The target is a bacterial DUF458 domain-containing protein: MYRSPSRGSLNLTEVYWDIVDCIVNNPKDKFNLIIGTDSQNIQDRCCFVTAIIVHKEGKGARYFFTKKYEDNITSLRHKIFFETSLSVEIAGEIFKKLKDSSIKEENFNLEIHLDVGESGDTKDLIREVVGMVIGSGFSPKIKPNSFGASKVADKYTK

The starting design is a 64-residue minibinder: EIEEVEDIDYKKYFVVYHTKNKDEVKHMFKYFARLYRKLGKNVLVRLAKIGDTYYALGEDLDNQ

Predicted structure:
Amino acid sequence: MYRSPSRGSLNLTEVYWDIVDCIVNNPKDKFNLIIGTDSQNIQDRCCFVTAIIVHKEGKGARYFFTKKYEDNITSLRHKIFFETSLSVEIAGEIFKKLKDSSIKEENFNLEIHLDVGESGDTKDLIREVVGMVIGSGFSPKIKPNSFGASKVADKYTK
Amino acid sequence: EIEEVEDIDYKKYFVVYHTKNKDEVKHMFKYFARLYRKLGKNVLVRLAKIGDTYYALGEDLDNQ
């Protein structure tokens, strides 16, 4: 189940319909679909938040997010790989629905934003997680050029 | 059961995930097996161990 500040609760099919409606009703605009996952430890569990951001270039963005809890996340490496895999999974589901629709690939760009960068504890993981995203057929972005679920969480709390 | 091997045949396999934690690699193995099927990728995932390190290995069957 996904949530949206402007749309309430939606299943994935309803998220897909909203994306299609947005693109179809704005045929002269370029859209960026951005999928990213971030996580927080909450007591004994890790809460993963995956965001789907629909960004109309030069105009604005809206987003959908979903939460998933995992009990057995044991290391930073494990957490980052699982975050990346969740983004790839959701990107794959959305992309498949868009490919089965009348929407043409020229109307949108889809990117996966990764919560890794050249500084800090995640630098050694960059090659591996970028490779995972590329190997799955998607375009990755890393820090500082990423704005995944953490930026969505900040917007949501405001 | 996870098979102990001496080396990885990198002509056949790529490394999906590796860790010293057995439960970690089992979690990632289970998830990636489902993920590749969902993406329509013909990748077979298997578990292996070299010394104290566990591997989830992928074999891309479409490159035959």

The site is mostly helical. The target offers nonpolar side chains (F81, F82, L86, V88, M132) alongside polar and charged ones (R77, H78, E89, E93), and the binder meets them mainly with its first strand and first helix. Residues numbered 70 and above belong to the target, and lower numbers to the binder.

All structures and binding effects here are inferred by computation, not observed. Each candidate makes one replacement in the parent sequence, the best design so far, and is compared with it.

Q: What would you expect from K41M, in a binder loop?

A: Expect much stronger binding. Methionine rests against S136 just as lysine does, while new contacts appear elsewhere: F14 with G135, H18 with E128, and a hydrogen bond from Y36 to S136. An uncharged side chain may let this edge settle more closely. K41M is carried forward.

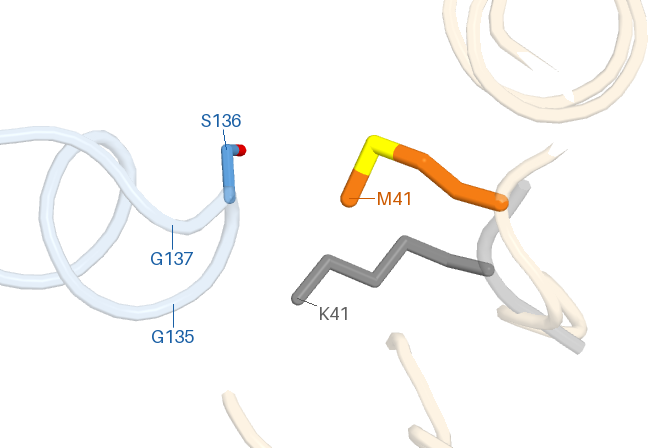
K41M near target G135, S136 and G137, with the old side chain gray, the new one orange and target residues blue. Throughout, dashed lines are the polar contacts of just the one model drawn; a bond that most other predictions lack is treated as absent in the text.

Q: Is H18Y, in the first strand, better, worse or the same as the parent sequence?

A: Much worse, by prediction. Tyrosine keeps the backbone hydrogen bond to R77 and reaches F81, but gives up histidine's side-chain hydrogen bonds to R77 and E128. Binder H27 also loses its bonds to E70 and H78, suggesting that the larger ring disturbs a wider polar network.

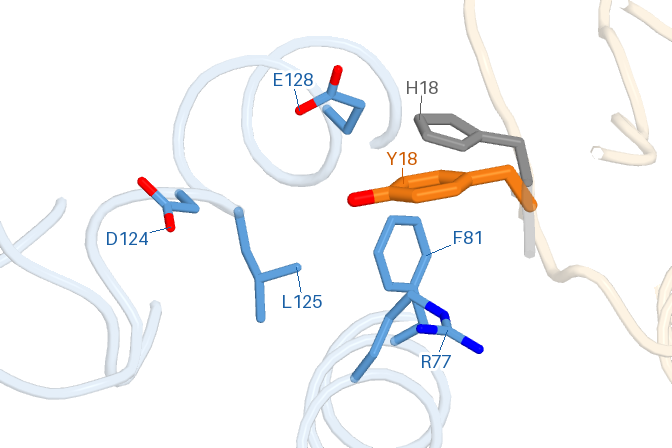
H18Y with target R77, F81, D124, L125 and E128.

Q: How would you characterise the effect of L39Y, in the first helix?

A: Very unfavourable: predicted binding suffers greatly. Tyrosine retains leucine's contacts with G92 and E93, touches E89 and hydrogen-bonds to E93. However, binder K38 loses its salt bridges to those glutamates, which may cost more than the ring gains.

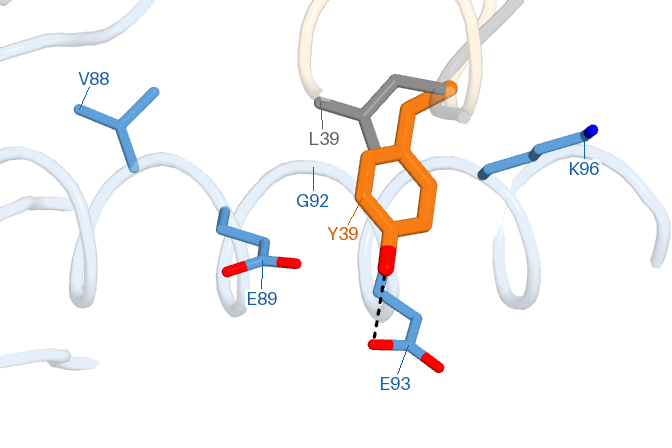
L39Y with target V88, E89, G92, E93 and K96.

Q: True or false: M28S, in the first helix, weakens binding?

A: True, it is predicted to become far weaker. Methionine lies against H78, F81 and F82, and with serine the binder cannot be placed reliably on the target. A short polar side chain probably cannot fill the space among these rings.

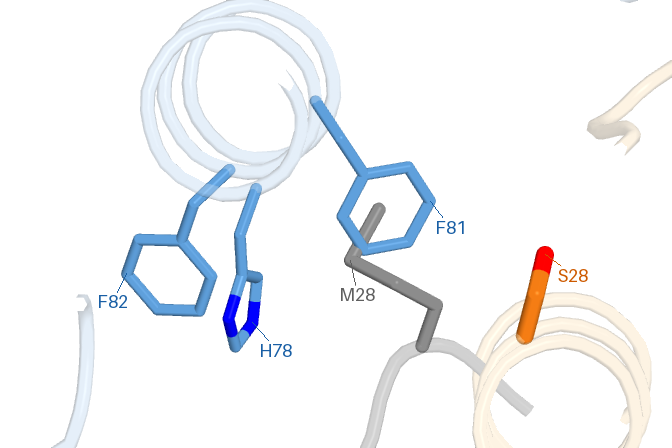
M28S with target H78, F81 and F82.

Q: Is the loop replacement E6K enhancing, neutral or detrimental to affinity?

A: About neutral, as computed. Neither glutamate nor lysine makes lasting contact with the target, which likely explains why reversing the charge matters so little. The parent sequence keeps E6.

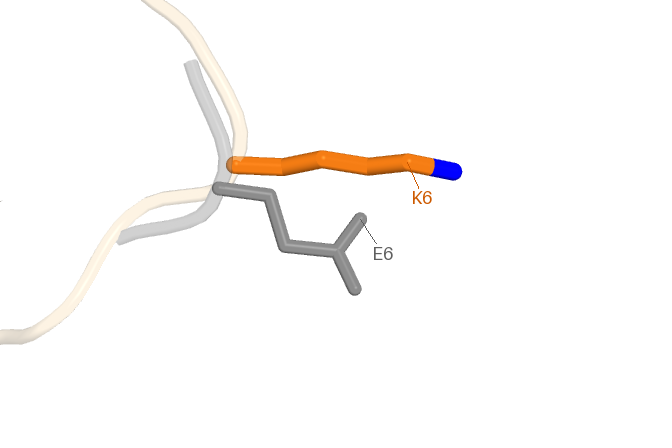
E6K, with no target residue close enough to be drawn.

Q: Consider V16F, in the first strand. Does it raise, lower or preserve binding?

A: It lowers predicted binding sharply. Valine only grazes F81 and M132, whereas phenylalanine packs against M132, and binder E24 gains packing with T74. These contacts do not explain the loss.

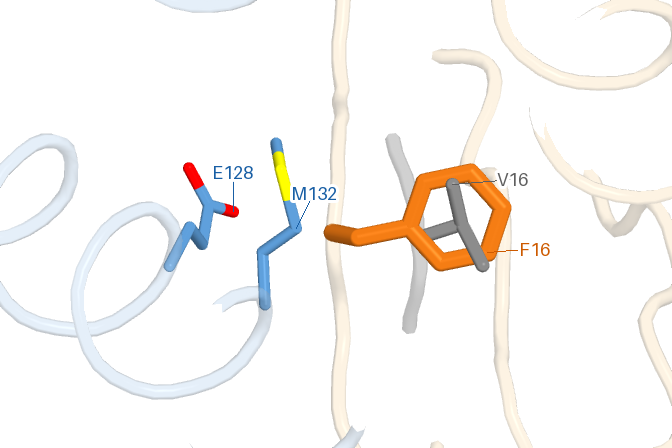
V16F with target E128 and M132.

Q: What would you expect from V15Y, in the same strand?

A: Expect weaker binding. Valine just brushes M132, while tyrosine lies against F81 and E128 and hydrogen-bonds to R77. Binder H18 loses its hold on E128 and its packing against R77, so tyrosine may be competing for the same partners.

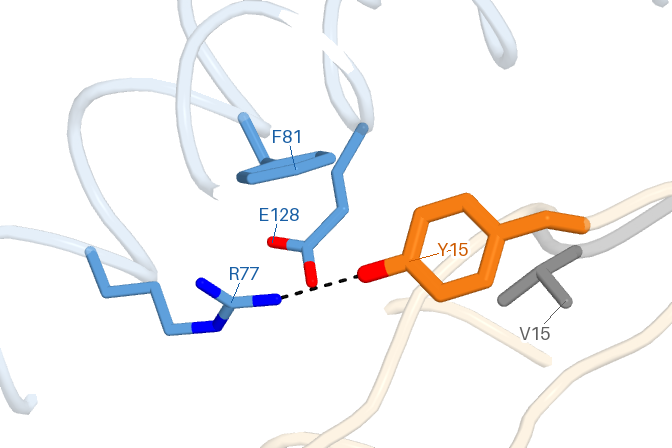
V15Y with target R77, F81 and E128.

Q: Is V15F better, worse or the same as the parent sequence?

A: Better, by prediction. Phenylalanine turns valine's glancing touch on M132 into real packing, a pairing that suits an aromatic ring and methionine. Lacking tyrosine's hydroxyl, it may be less drawn toward R77. Elsewhere, L35 gains contact with S85 and V88, although some contacts go, including Y17's hydrogen bond to the H78 backbone. V15F joins K41M in the parent sequence.

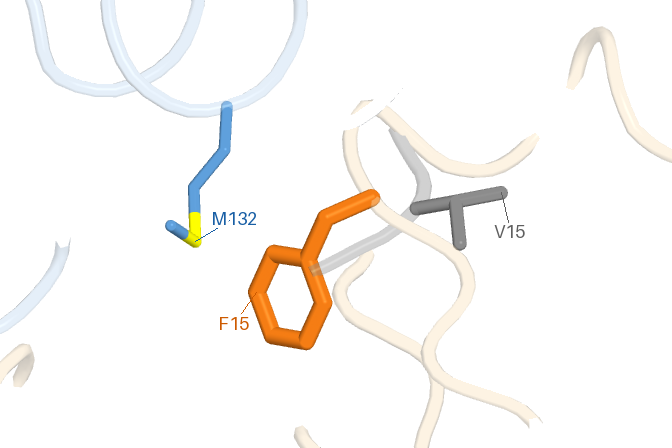
V15F with target M132.

Q: How would you characterise H27N, in the first helix?

A: Strongly unfavourable for modelled binding. Histidine hydrogen-bonds to E70 and H78 and packs against them and F82. Asparagine holds no stable contact, and binder E24 loses its bond to S75. The amide seems to lack the reach and shape of the ring.

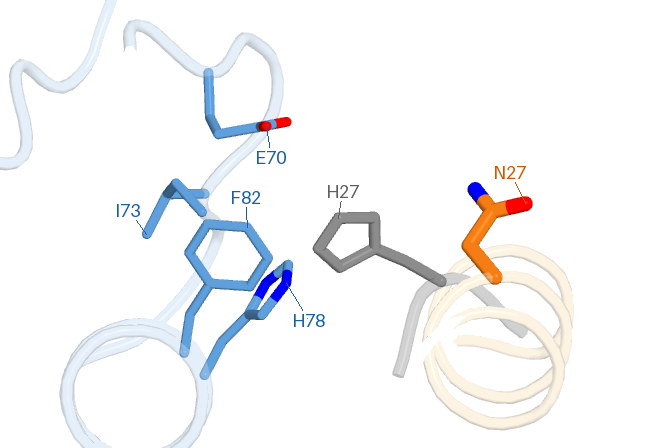
H27N with target E70, I73, H78 and F82.

Q: True or false: the strand replacement H18E strengthens binding?

A: False, it is predicted to become weaker. Histidine holds R77 through packing and through backbone and side-chain hydrogen bonds, but glutamate hardly reaches it. An opposite charge near arginine apparently cannot substitute for that fit.

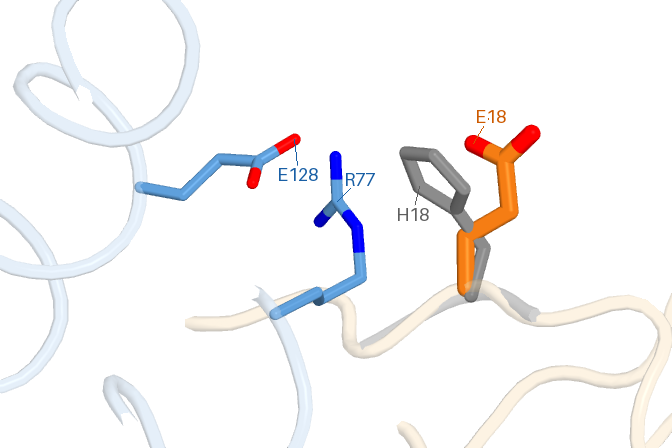
H18E with target R77 and E128.

Q: Is Y31L, in the first helix, enhancing, neutral or detrimental?

A: Roughly neutral for predicted affinity. Leucine keeps the packing against F82 and S85 but drops tyrosine's hydrogen bonds to E89 and the S85 backbone, suggesting that those bonds add little overall. The parent sequence keeps Y31.

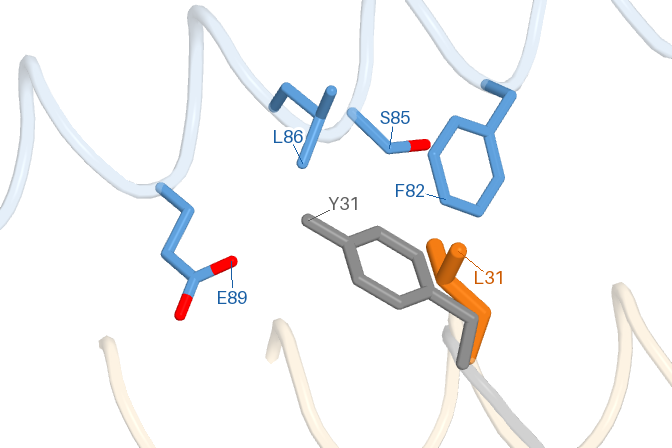
Y31L with target F82, S85, L86 and E89.

Q: Consider the helix replacement H27E. Does it raise, lower or preserve binding?

A: It lowers computed binding greatly. Like asparagine, glutamate fails to maintain histidine's contacts with E70, H78 and F82, and binder M28 also loses F82. Repulsion from E70 may contribute, but the neutral amide fares badly too, so the missing ring is the likelier shared cause.

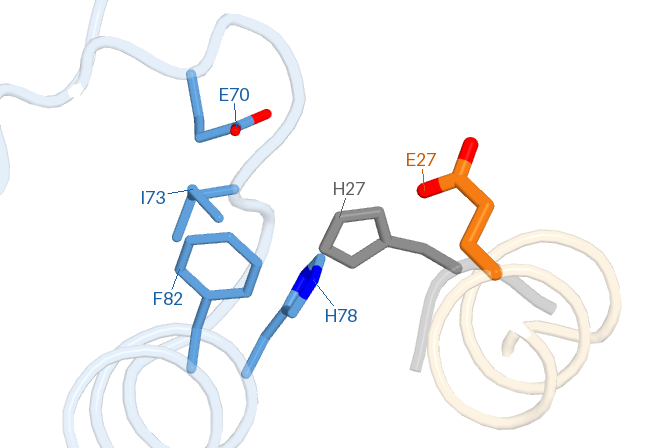
H27E with target E70, I73, H78 and F82.

Q: What would you expect from Y36P, in the first helix?

A: Expect much weaker binding. Tyrosine's hydrogen bond to S136 disappears, and proline makes no sustained contact in its place. Proline also lacks the backbone NH that a helix uses, and altered packing at binder L35 and L39 is consistent with a local distortion.

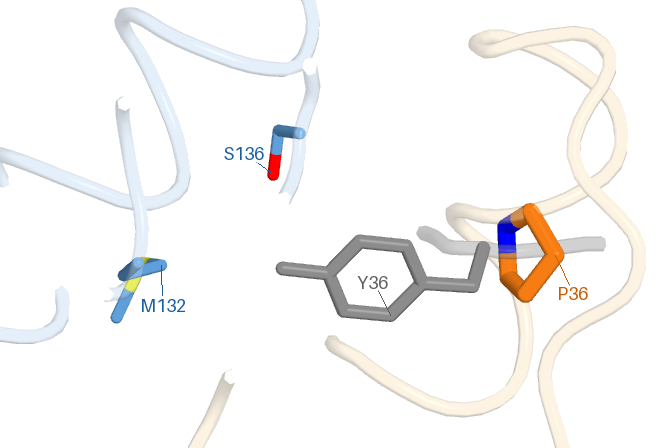
Y36P with target M132 and S136.

Q: Is the helix candidate Y31F better, worse or the same as the parent sequence?

A: About the same, by prediction. Phenylalanine loses the hydrogen bonds to S85 and E89, still covers F82 and S85, and adds L86. As with leucine, nonpolar packing appears sufficient here. Y31 stays.

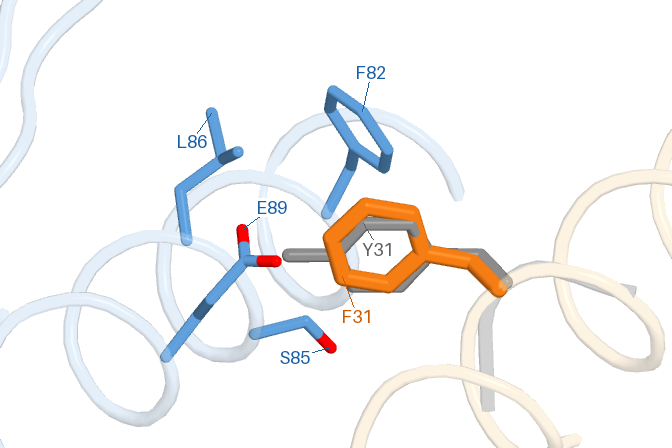
Y31F with target F82, S85, L86 and E89.

Q: How would you characterise F32I, in the first helix?

A: Neutral: predicted binding barely shifts. Isoleucine gives up phenylalanine's contact with M132 and only skims S85. Binder F15 picks up F81, which may compensate, although R34 loses its salt bridge to E89. The replacement is not kept.

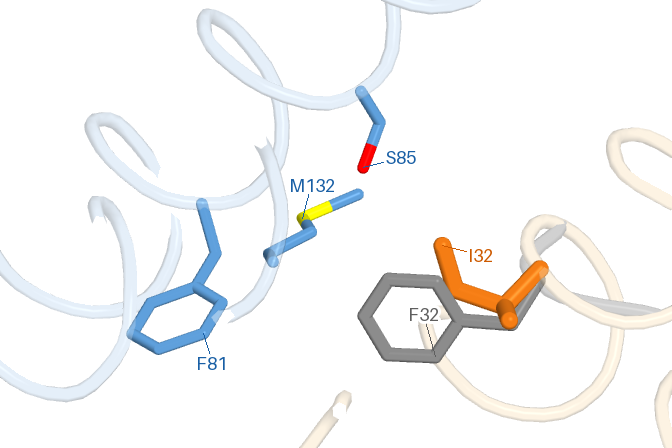
F32I with target F81, S85 and M132.

Q: True or false: F32D, at the same position, weakens binding?

A: True, and the predicted loss is large. Phenylalanine sits against M132, whereas the aspartate candidate has no dependable bound arrangement. Since isoleucine is tolerated, the likely problem is a charge in nonpolar surroundings, more than the loss of the ring.

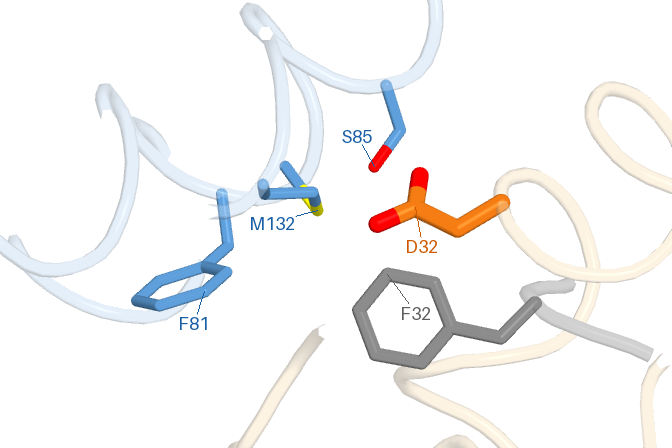
F32D laid onto the parent sequence's pose, with target F81, S85 and M132.

Q: Is F14Y, in the first strand, enhancing, neutral or detrimental?

A: Highly detrimental to predicted affinity. Either ring lies against G135, and binder L35 loses contact with S85, which hardly accounts for so large a drop. The added hydroxyl may be poorly accommodated, but the contacts do not show this.

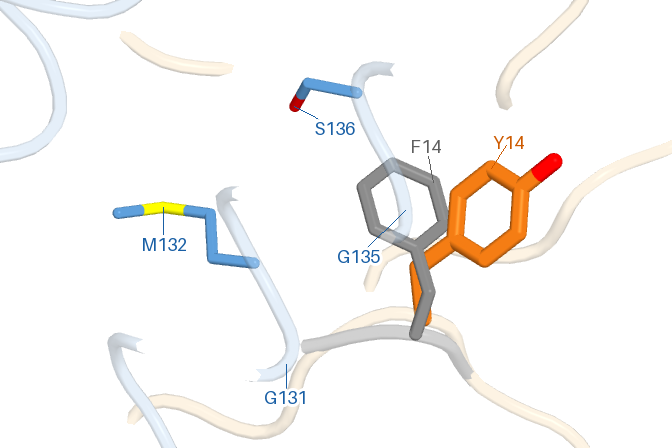
F14Y with target G131, M132, G135 and S136.

The best design overall is V15F/K41M, which has a confidently modelled interface and is predicted to bind far better than the start: EIEEVEDIDYKKYFFVYHTKNKDEVKHMFKYFARLYRKLGMNVLVRLAKIGDTYYALGEDLDNQ

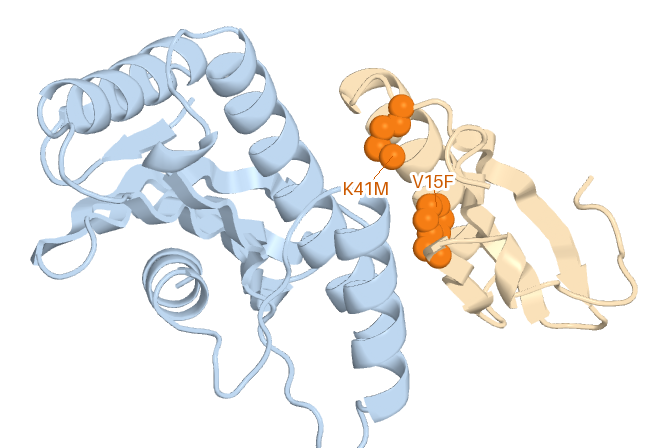
The whole final complex, with the target pale blue, the binder pale orange and the V15F/K41M side chains as orange spheres.

For this target, the predictions favour nonpolar coverage supported by well-placed polar groups. On the binder's helix, that means methionine at 28 against H78, F81 and F82, and histidine at 27 bridging E70 and H78. Position 31 accepts tyrosine, phenylalanine or leucine, and 32 accepts phenylalanine or isoleucine. Tyrosine at 36 reaches S136, while leucine at 39 leaves K38 paired with E89 and E93. Outside the helix, they favour histidine at 18 against R77, phenylalanine at 14 and 15 against G135 and M132, and methionine over lysine at 41 beside S136.

The predictions argue against tyrosine at 14, 15, 18 or 39, phenylalanine at 16, serine at 28, aspartate at 32 and proline at 36. They also disfavour trading either interface histidine for glutamate, or H27 for asparagine. A new contact is best judged together with the existing ones it might displace.